# Editing a nanobody against a Vibrio S24 family peptidase

The starting design was a 122-residue nanobody, modelled with its CDR loops and part of its framework against an S24 family peptidase from Vibrio.

Target sequence, possibly a single domain: SAGGGFINEDGESIMVSSHFLPLLNSVRVETLIALRVHGDSMEPAISDEGIVFIDTADKKIIDGKVYVYKQADVLRVKRLEYSVNGLVIKSFNDRYSDERISKKDFDDFCVIGRVIYSINKL

Starting design: QVQLQESGGGSVQPGGSLTLSCAASGYTDSINMMGWFRQAPGKENEGVAAINTNTGSTTYADSVKGRFTISRDNAKDTVYLRMNSLKPEDTAIYYCASLAVDWSRIIINDYWGQGTQVTVSS

The two are predicted to dock like this:
């Protein structure tokens, strides 16, 4: 039910409790997940121990947008953009160097979805 | 637990103004966002405006940009929605909502008010 705020009140999963995110990004609640971030490579925009909200229906890479992806069974959050020979993986924290994925390595690379919002731990 | 209480709804003529308020109580330190949703008869619930309670950053639905303003009184855990240039299509039940984070268990909960009616008609 949409009409009283009761559908999310009782400790439902993160996906159900994220009605604000459809407001901001035209995202279906059913495809929205949240994950905790570890590490400082995306600071200051996304803090260590913060939470990112991911639209799992949105897997098309648009240059400069932030994505969660799986590579060799590890989930990571980074900015992605296309290059001539593959992808460039970028951090917000400029102490971290760009990484490159060639087309040969795409078999071990899978976009989970685009980050549409984040909550930083204070 | 977070409790939300809306006020300020009522009837106005087209072109008129109303200000809604939403007072939060309970574990309000856990709140990361507050915002307003609305549901018109026969329509899906839609987001109207949201404010990040830590940064003050605001977001608006396209249909209300330039006409509605969300603001917050940090001292009172209260958000306001100033609605100007009201149109018949703004007629709806308006719900206050909050997004709260339990950092110890990484649980994200929405809390909802009971709603307040806004009617725009001559």
């Amino acid at each position: 039910s949409a009409g009283g705020g009761f559908i999310n009140e009782d400790g439902e999963s993160i996906m159900v409790s994220s009605h604000f995110l459809p407001l901001l990004n035209s995202v279906r609640v059913e495809t929205l997940i949240a994950l905790r971030v570890h590490g400082d490579s995306m600071e200051p925009a996304i803090s260590d121990e913060g939470i990112v909200f991911i639209d799992t229906a949105d897997k098309k890479i648009i240059d400069g947008k932030v994505y969660v992806y799986k590579q060799a069974d590890v989930l990571r959050v980074k900015r992605l953009e296309y290059s001539v020979n593959g992808l460039v993986i970028k951090s917000f924290n400029d102490r971290y160097s760009d990484e490159r994925i060639s087309k040969k390595d795409f078999d071990d690379f899978c976009v989970i979805g685009r980050v549409i919002y984040s909550i930083n731990k204070l | 637990q977070v409790q939300l209480q809306e006020s300020g709804g009522g009837s106005v003529q087209p072109g008129g103004s109303l200000t809604l308020s939403c007072a939060a109580s309970g574990y309000t330190d856990s709140i990361n966002m507050m915002g307003w949703f609305r549901q018109a008869p026969g329509k899906e619930n839609e987001g109207v405006a949201a404010i990040n309670t830590n940064t003050g950053s605001t977001t608006y639905a396209d249909s209300v940009k330039g006409r509605f303003t969300i603001s917050r009184d940090n001292a009172k855990d209260t958000v306001y929605l100033r609605m100007n240039s009201l149109k018949p299509e703004d007629t709806a039940i308006y719900y206050c909502a909050s997004l709260a984070v339990d950092w110890s268990r990484i649980i994200i909960n929405d809390y909802w008010g009971q709603g307040t009616q806004v009617t725009v008609s001559s």

Numbering runs sequentially along each chain, without an antibody scheme. The binder's Phe37, Ala50, Ala97 and Leu99 surrounded Phe20 on a target helix. CDR1 and CDR2 met the target's Tyr117, while CDR3 lay across strand residues including Ile51, Phe53 and Ile119.

All structures were computed, and every verdict on binding was a prediction rather than a measurement.

## Round 1: p.Leu99Lys + p.Ala100Ser

The predicted effect on binding, judged against the starting design, was a large reduction. Leu99 had rested on the target's Phe20, while Ala100 had no consistent partner. The variant could not be placed reliably, possibly because lysine brought a charge to a hydrophobic contact.

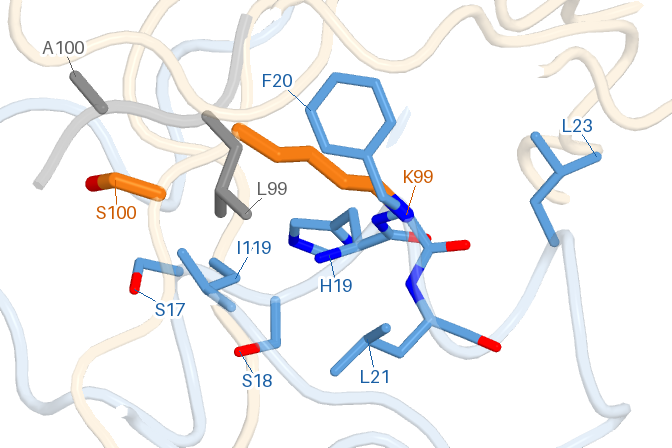
The p.Leu99Lys + p.Ala100Ser variant overlaid on the earlier pose near target Phe20, with old side chains gray, new ones orange and target residues blue. Throughout, dashed lines are the polar contacts of just the one model drawn; the text counts only contacts that most of the models share.

## Round 2: p.Trp103Gly + p.Asp110Thr

Against the current lead, still the starting design, this pair was predicted to make a much poorer binder. Trp103 had covered the target's Ile51, Ile119, Asn120 and Lys121, and Asp110 had hydrogen-bonded to the target backbone at His19. No dependable pose emerged, and losing either the broad ring or the carboxylate could explain that.

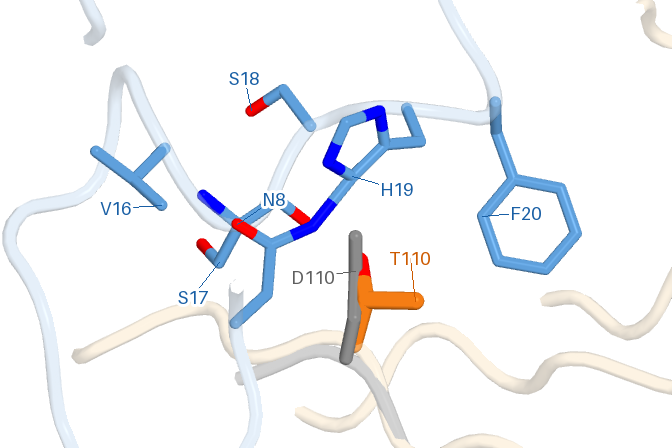
p.Asp110Thr overlaid on the earlier pose, beside target Ser17, Ser18, His19 and Phe20.

## Round 3: p.Ser98Pro + p.Asp110Asn

These edits left the binder far weaker in the prediction, with its placement uncertain. Ser98 had only grazed the target's Phe20, but proline may have distorted CDR3. Asparagine also removed the charge that probably helped Asp110 bond to the target's His19 backbone.

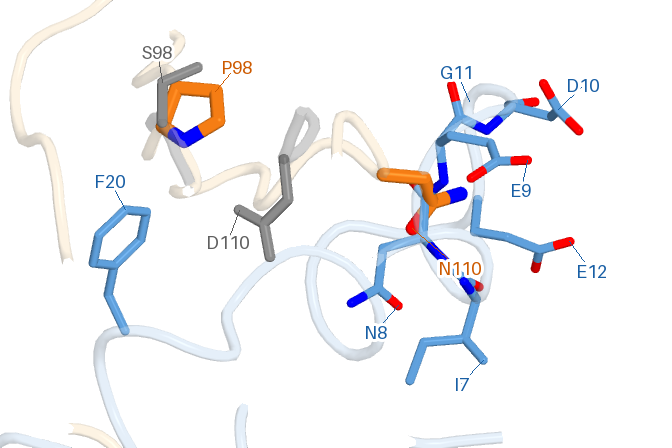
p.Ser98Pro + p.Asp110Asn overlaid on the earlier pose, with target Ile7 through Glu12 and Phe20.

## Round 4: p.Ile108Val

Calculations indicated that this edit favored complex formation, and it became the current lead. Ile108 had touched the target's Ile14, Ile51 and Phe53, with a backbone hydrogen bond to Ser17. Valine retained the Phe53 contact and paired backbone to backbone with both Met15 and Ser17. The binder's Trp112 also reached target Leu23. The shorter side chain probably let CDR3 settle closer to the target strand.

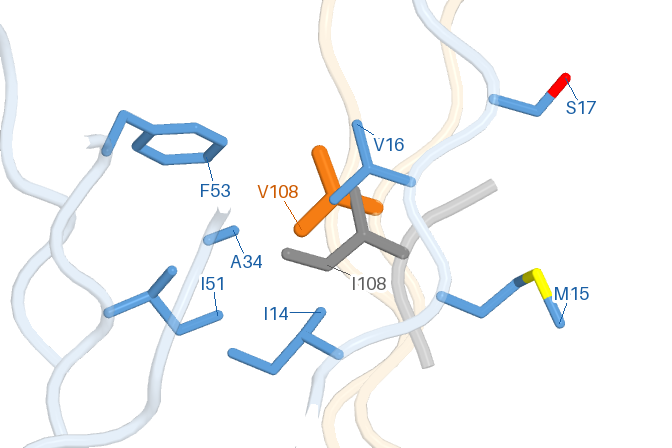
p.Ile108Val beside target Ile14, Met15, Ser17, Ile51 and Phe53.

## Round 5: p.Asn109Gln + p.Asp110Glu

This variant was predicted to engage the target less strongly than the current lead did. Position 109 lost a faint touch on target Ser17. Asp110 had bonded to the target backbone at His19 and Phe20, whereas glutamate kept the His19 backbone bond and added bonds to the Ser17 and His19 side chains.

The binder's Phe37, Ala50 and Leu99 lost contact with target Leu23, Leu24 and Leu21, respectively. Despite gains elsewhere, the longer acid may have unseated the helix.

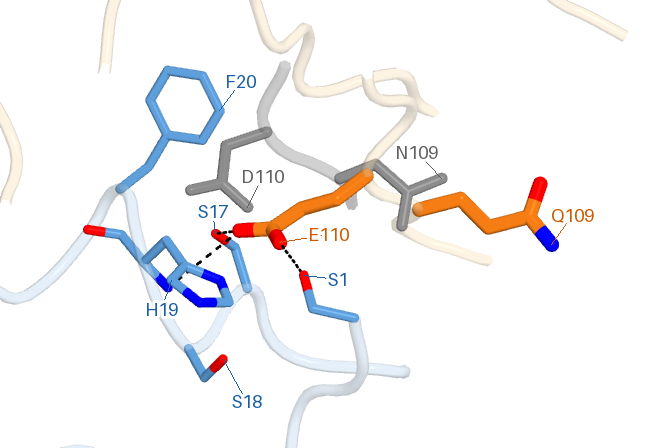
p.Asn109Gln + p.Asp110Glu near target Ser17, Ser18, His19 and Phe20.

## Round 6: p.Met33Leu + p.Val108Trp

Predicted binding worsened sharply, and no trustworthy pose was found. Met33 had touched the target's Phe20, Leu24 and Tyr117, and Val108 had lain against the target strand. Tryptophan may have been too bulky for that pairing, though leucine could also have contributed.

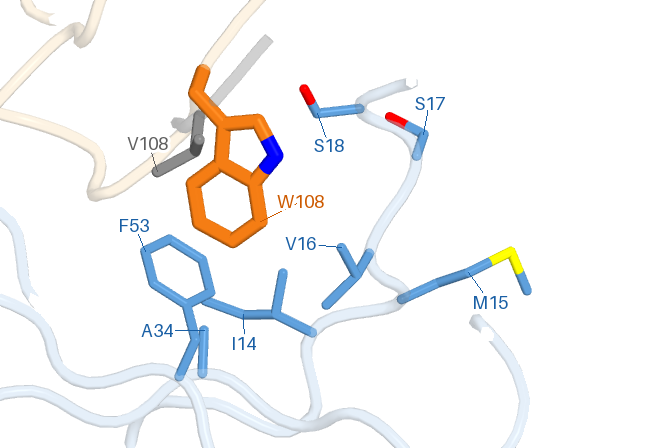
p.Val108Trp among target Ile14 through Ser18, Ala34 and Phe53.

## Round 7: p.Asn32Trp + p.Ala97Leu

The computed effect on binding was a steep reduction. Asn32 had hydrogen-bonded to target Tyr117 and touched Ile119, while Ala97 sat against target Phe20. Both replacements added bulk, so crowding was plausible, but the pose was too uncertain to show where.

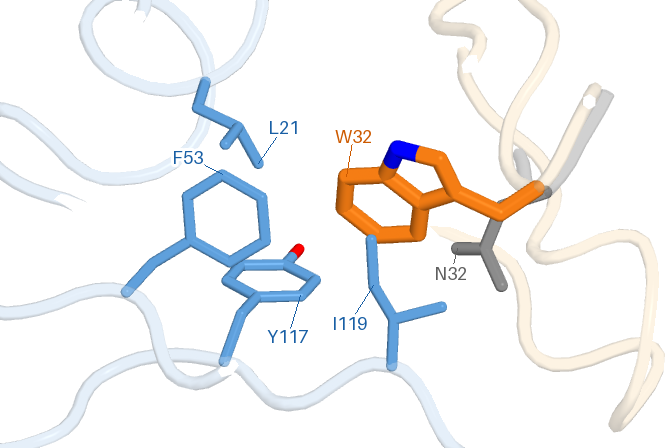
p.Asn32Trp near target Leu21, Phe53, Tyr117 and Ile119.

## Round 8: p.Ala50Asp

Against the current lead, this edit was predicted to give a poorer binder. Alanine had touched the target's Phe20 and Leu24, and aspartate kept only Leu24. A carboxylate is costly to strip of water, and these hydrophobic neighbors probably offered little in return.

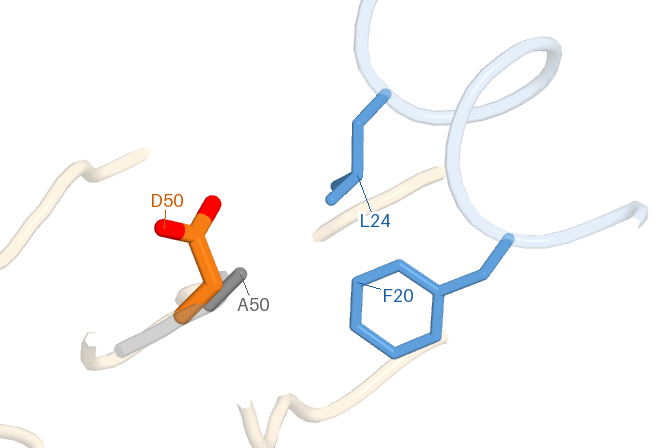
p.Ala50Asp beside target Phe20 and Leu24.

## Round 9: p.Val101Ile + p.Ile106Gly

This pair left the binder stronger in the model and became the current lead. Val101 had touched target Ile119, and the longer isoleucine reached Ile51 as well. Position 106 gave up packing on target Ile14 and Arg36 for a backbone hydrogen bond with Met15.

The binder's Trp103 gained a backbone bond to target Arg36, although Asn32 lost its bond to target Tyr117. Fuller packing, glycine's flexibility or both may have helped.

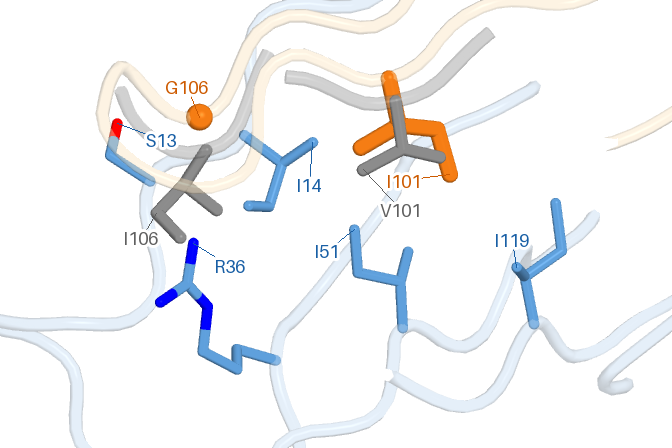
p.Val101Ile + p.Ile106Gly with target Ile14, Arg36, Ile51 and Ile119.

## Round 10: p.Met33Ile

Calculations indicated that this edit disfavored complex formation. Both side chains touched the target's Phe20, Tyr117 and Ile119, so the contacts did not explain the decline. Flexible, unbranched methionine may simply have fitted better.

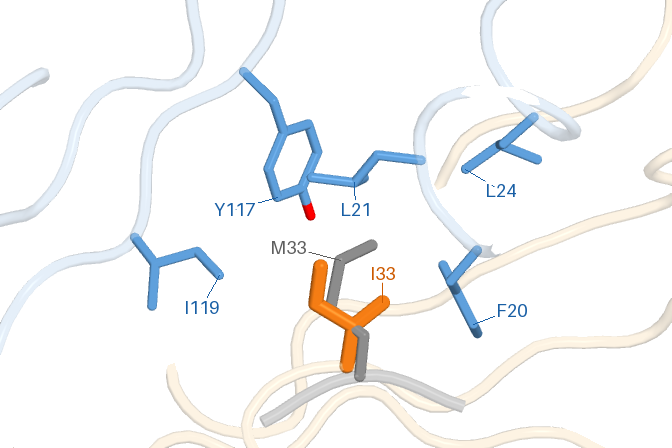
p.Met33Ile among target Phe20, Leu21, Leu24, Tyr117 and Ile119.

## Round 11: p.Asn32Gln + p.Thr53Val

This variant was predicted to engage the target more strongly than the current lead, which it replaced. Glutamine lay against target Ile119 as asparagine had, and position 53 had no regular partner before or after. The contacts revealed no cause, and neither edit could be credited alone.

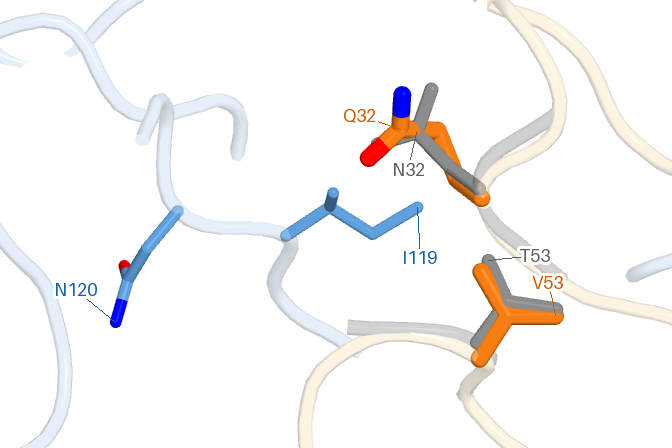
p.Asn32Gln + p.Thr53Val with target Ile119 and Asn120.

## Round 12: p.Asn54Phe

Modelled binding worsened. Phenylalanine still touched the target's Leu122, but the binder's Asn52 lost its hydrogen bond to target Tyr117, and Met33 lost target Leu21 and Ile119. The ring may have nudged the neighboring loops out of position.

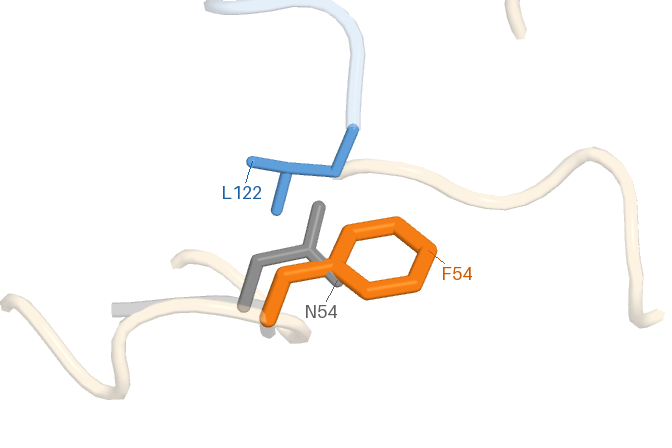
p.Asn54Phe beside target Leu122.

## Round 13: p.Ile107Phe + p.Val108Glu

The predicted effect on binding was a large reduction, with no convincing pose. Ile107 had merely brushed target Met15, whereas Val108 had paired with the target strand and touched Phe53. A charge beside that ring was a likely problem, though phenylalanine was not tested separately.

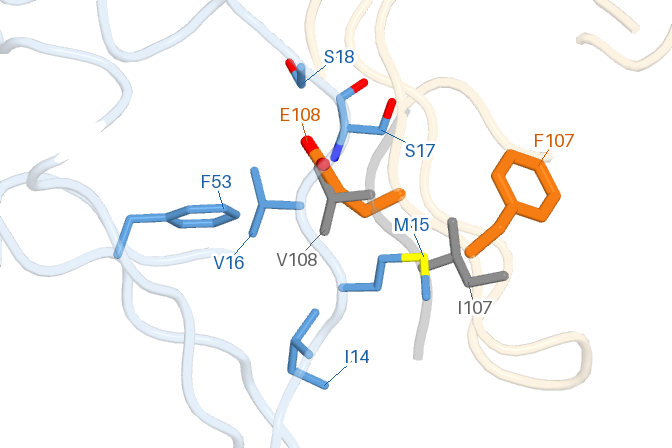
p.Ile107Phe + p.Val108Glu overlaid on the earlier pose, near target Ile14 through Ser18 and Phe53.

## Round 14: p.Thr59Val + p.Ala97His

Against the current lead, these edits were expected to yield a far poorer binder. Thr59 had touched target Leu24, and Ala97 had touched target Phe20. The variant's placement was unreliable. As in round 7, a larger residue at 97 may have crowded Phe20, but both rounds included another edit.

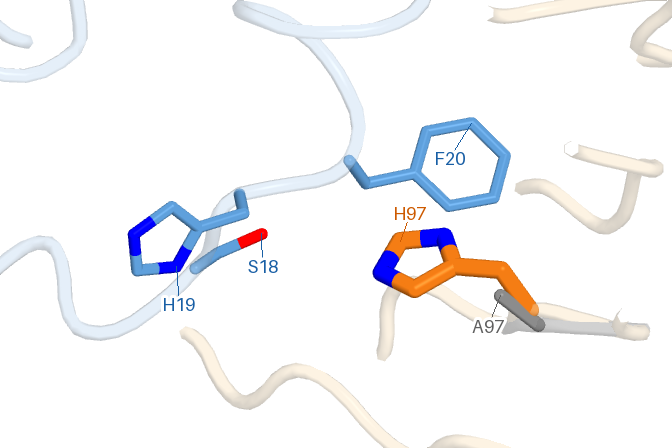
p.Ala97His overlaid on the earlier pose, beside target Ser18, His19 and Phe20.

## Round 15: p.Ile107Leu + p.Asp110Glu

This pair left the binder much weaker by prediction. Position 107 lost its light contact with target Met15. Glutamate kept aspartate's bonds to target Ser18 and the His19 backbone, and added one to the His19 side chain, but dropped the Phe20 backbone bond.

As in round 5, the binder's Phe37 traded target Leu23 for His19. That repetition suggested that the extra methylene shifted the binder along the helix.

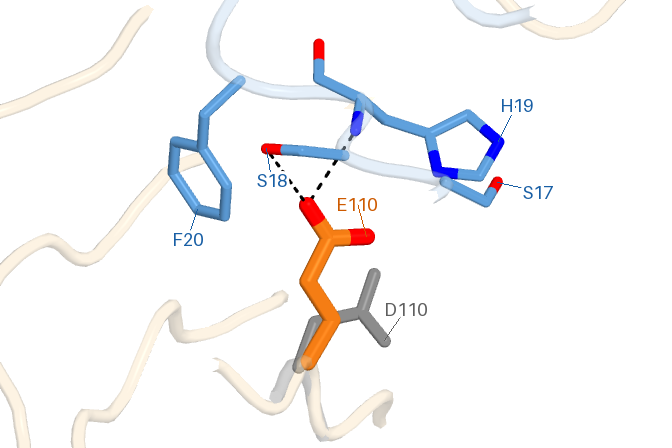
p.Asp110Glu, with the old binder overlaid on the new pose, near target Ser17 through Phe20.

## Round 16: p.Trp103Tyr

Calculations indicated that this edit strongly disfavored complex formation. Tyrosine kept the backbone bond to target Arg36 and the contacts with Ile51 and Lys121, but lost Ile119 and Asn120. The binder's Ile101 also lost target Ile51. A single ring was apparently too small to span this patch.

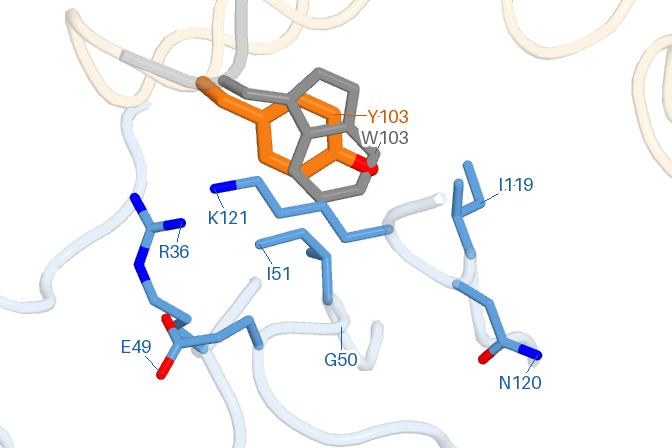
p.Trp103Tyr with target Arg36, Ile51, Ile119, Asn120 and Lys121.

## Round 17: p.Gly35Thr + p.Asn52Arg

This variant was predicted to engage the target far less strongly than the current lead did, and its pose was unresolved. Gly35 had just skimmed target Phe20, and Asn52 had hydrogen-bonded to target Tyr117. Threonine may have taken space the ring needed, or arginine may have been too long to keep the bond.

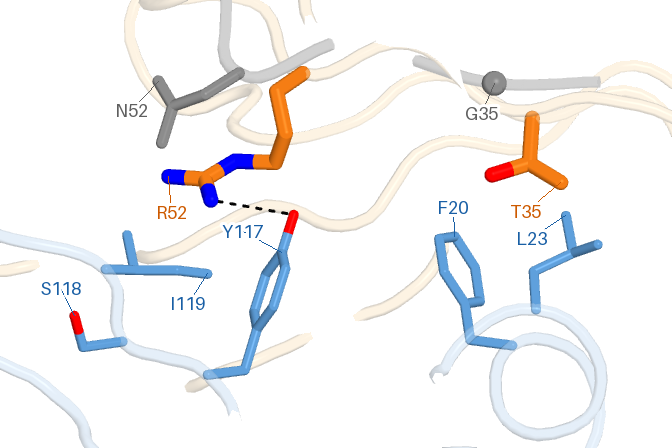
p.Gly35Thr + p.Asn52Arg overlaid on the earlier pose, near target Phe20, Leu23 and Tyr117.

## The final design

The best design came from round 11 and carried p.Asn32Gln + p.Thr53Val + p.Val101Ile + p.Ile106Gly + p.Ile108Val. It was predicted to bind far better than the start, with a confidently modelled interface.

Final sequence: QVQLQESGGGSVQPGGSLTLSCAASGYTDSIQMMGWFRQAPGKENEGVAAINVNTGSTTYADSVKGRFTISRDNAKDTVYLRMNSLKPEDTAIYYCASLAIDWSRGIVNDYWGQGTQVTVSS

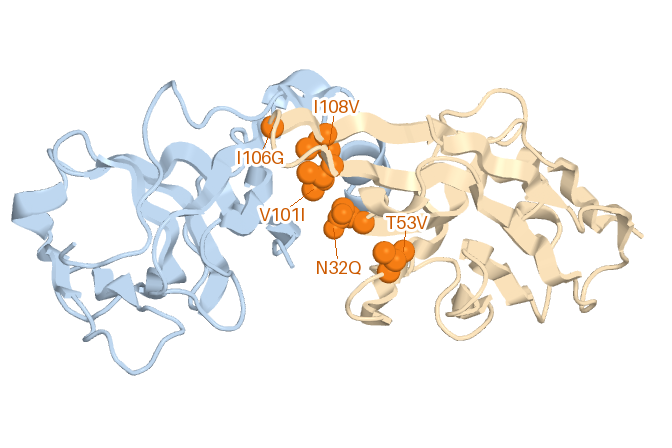
The final complex, with the target pale blue, the binder pale orange and side chains differing from the start as orange spheres.

## What this target wants from a binder

Around the target's Phe20, Leu21, Leu23 and Leu24, the predictions favored a hydrophobic cradle formed by the binder's Met33, Phe37, Leu99 and Trp112, with small residues at 35, 50 and 97. Aspartate at 50 and isoleucine at 33 each hurt alone, while the case against bulk at 35 and 97 or charge at 99 rested on paired edits.

Along the target's Met15 to Ser17 strand, they favored backbone pairing through the binder's Gly106 and a compact Val108, with large or charged residues at 108 best avoided. At the start of the target helix, the binder's Asp110 supplied a short carboxylate for backbone hydrogen bonds. Every variant replacing it fared worse, though always alongside another edit.

Over the target's Ile51 and Ile119, the predictions favored the binder's full Trp103 ring, for which tyrosine was a poor substitute, with Ile101 beside it. Near the target's Tyr117 and Leu122, they favored keeping the binder's small, polar Asn52 and Asn54 and avoiding added bulk there.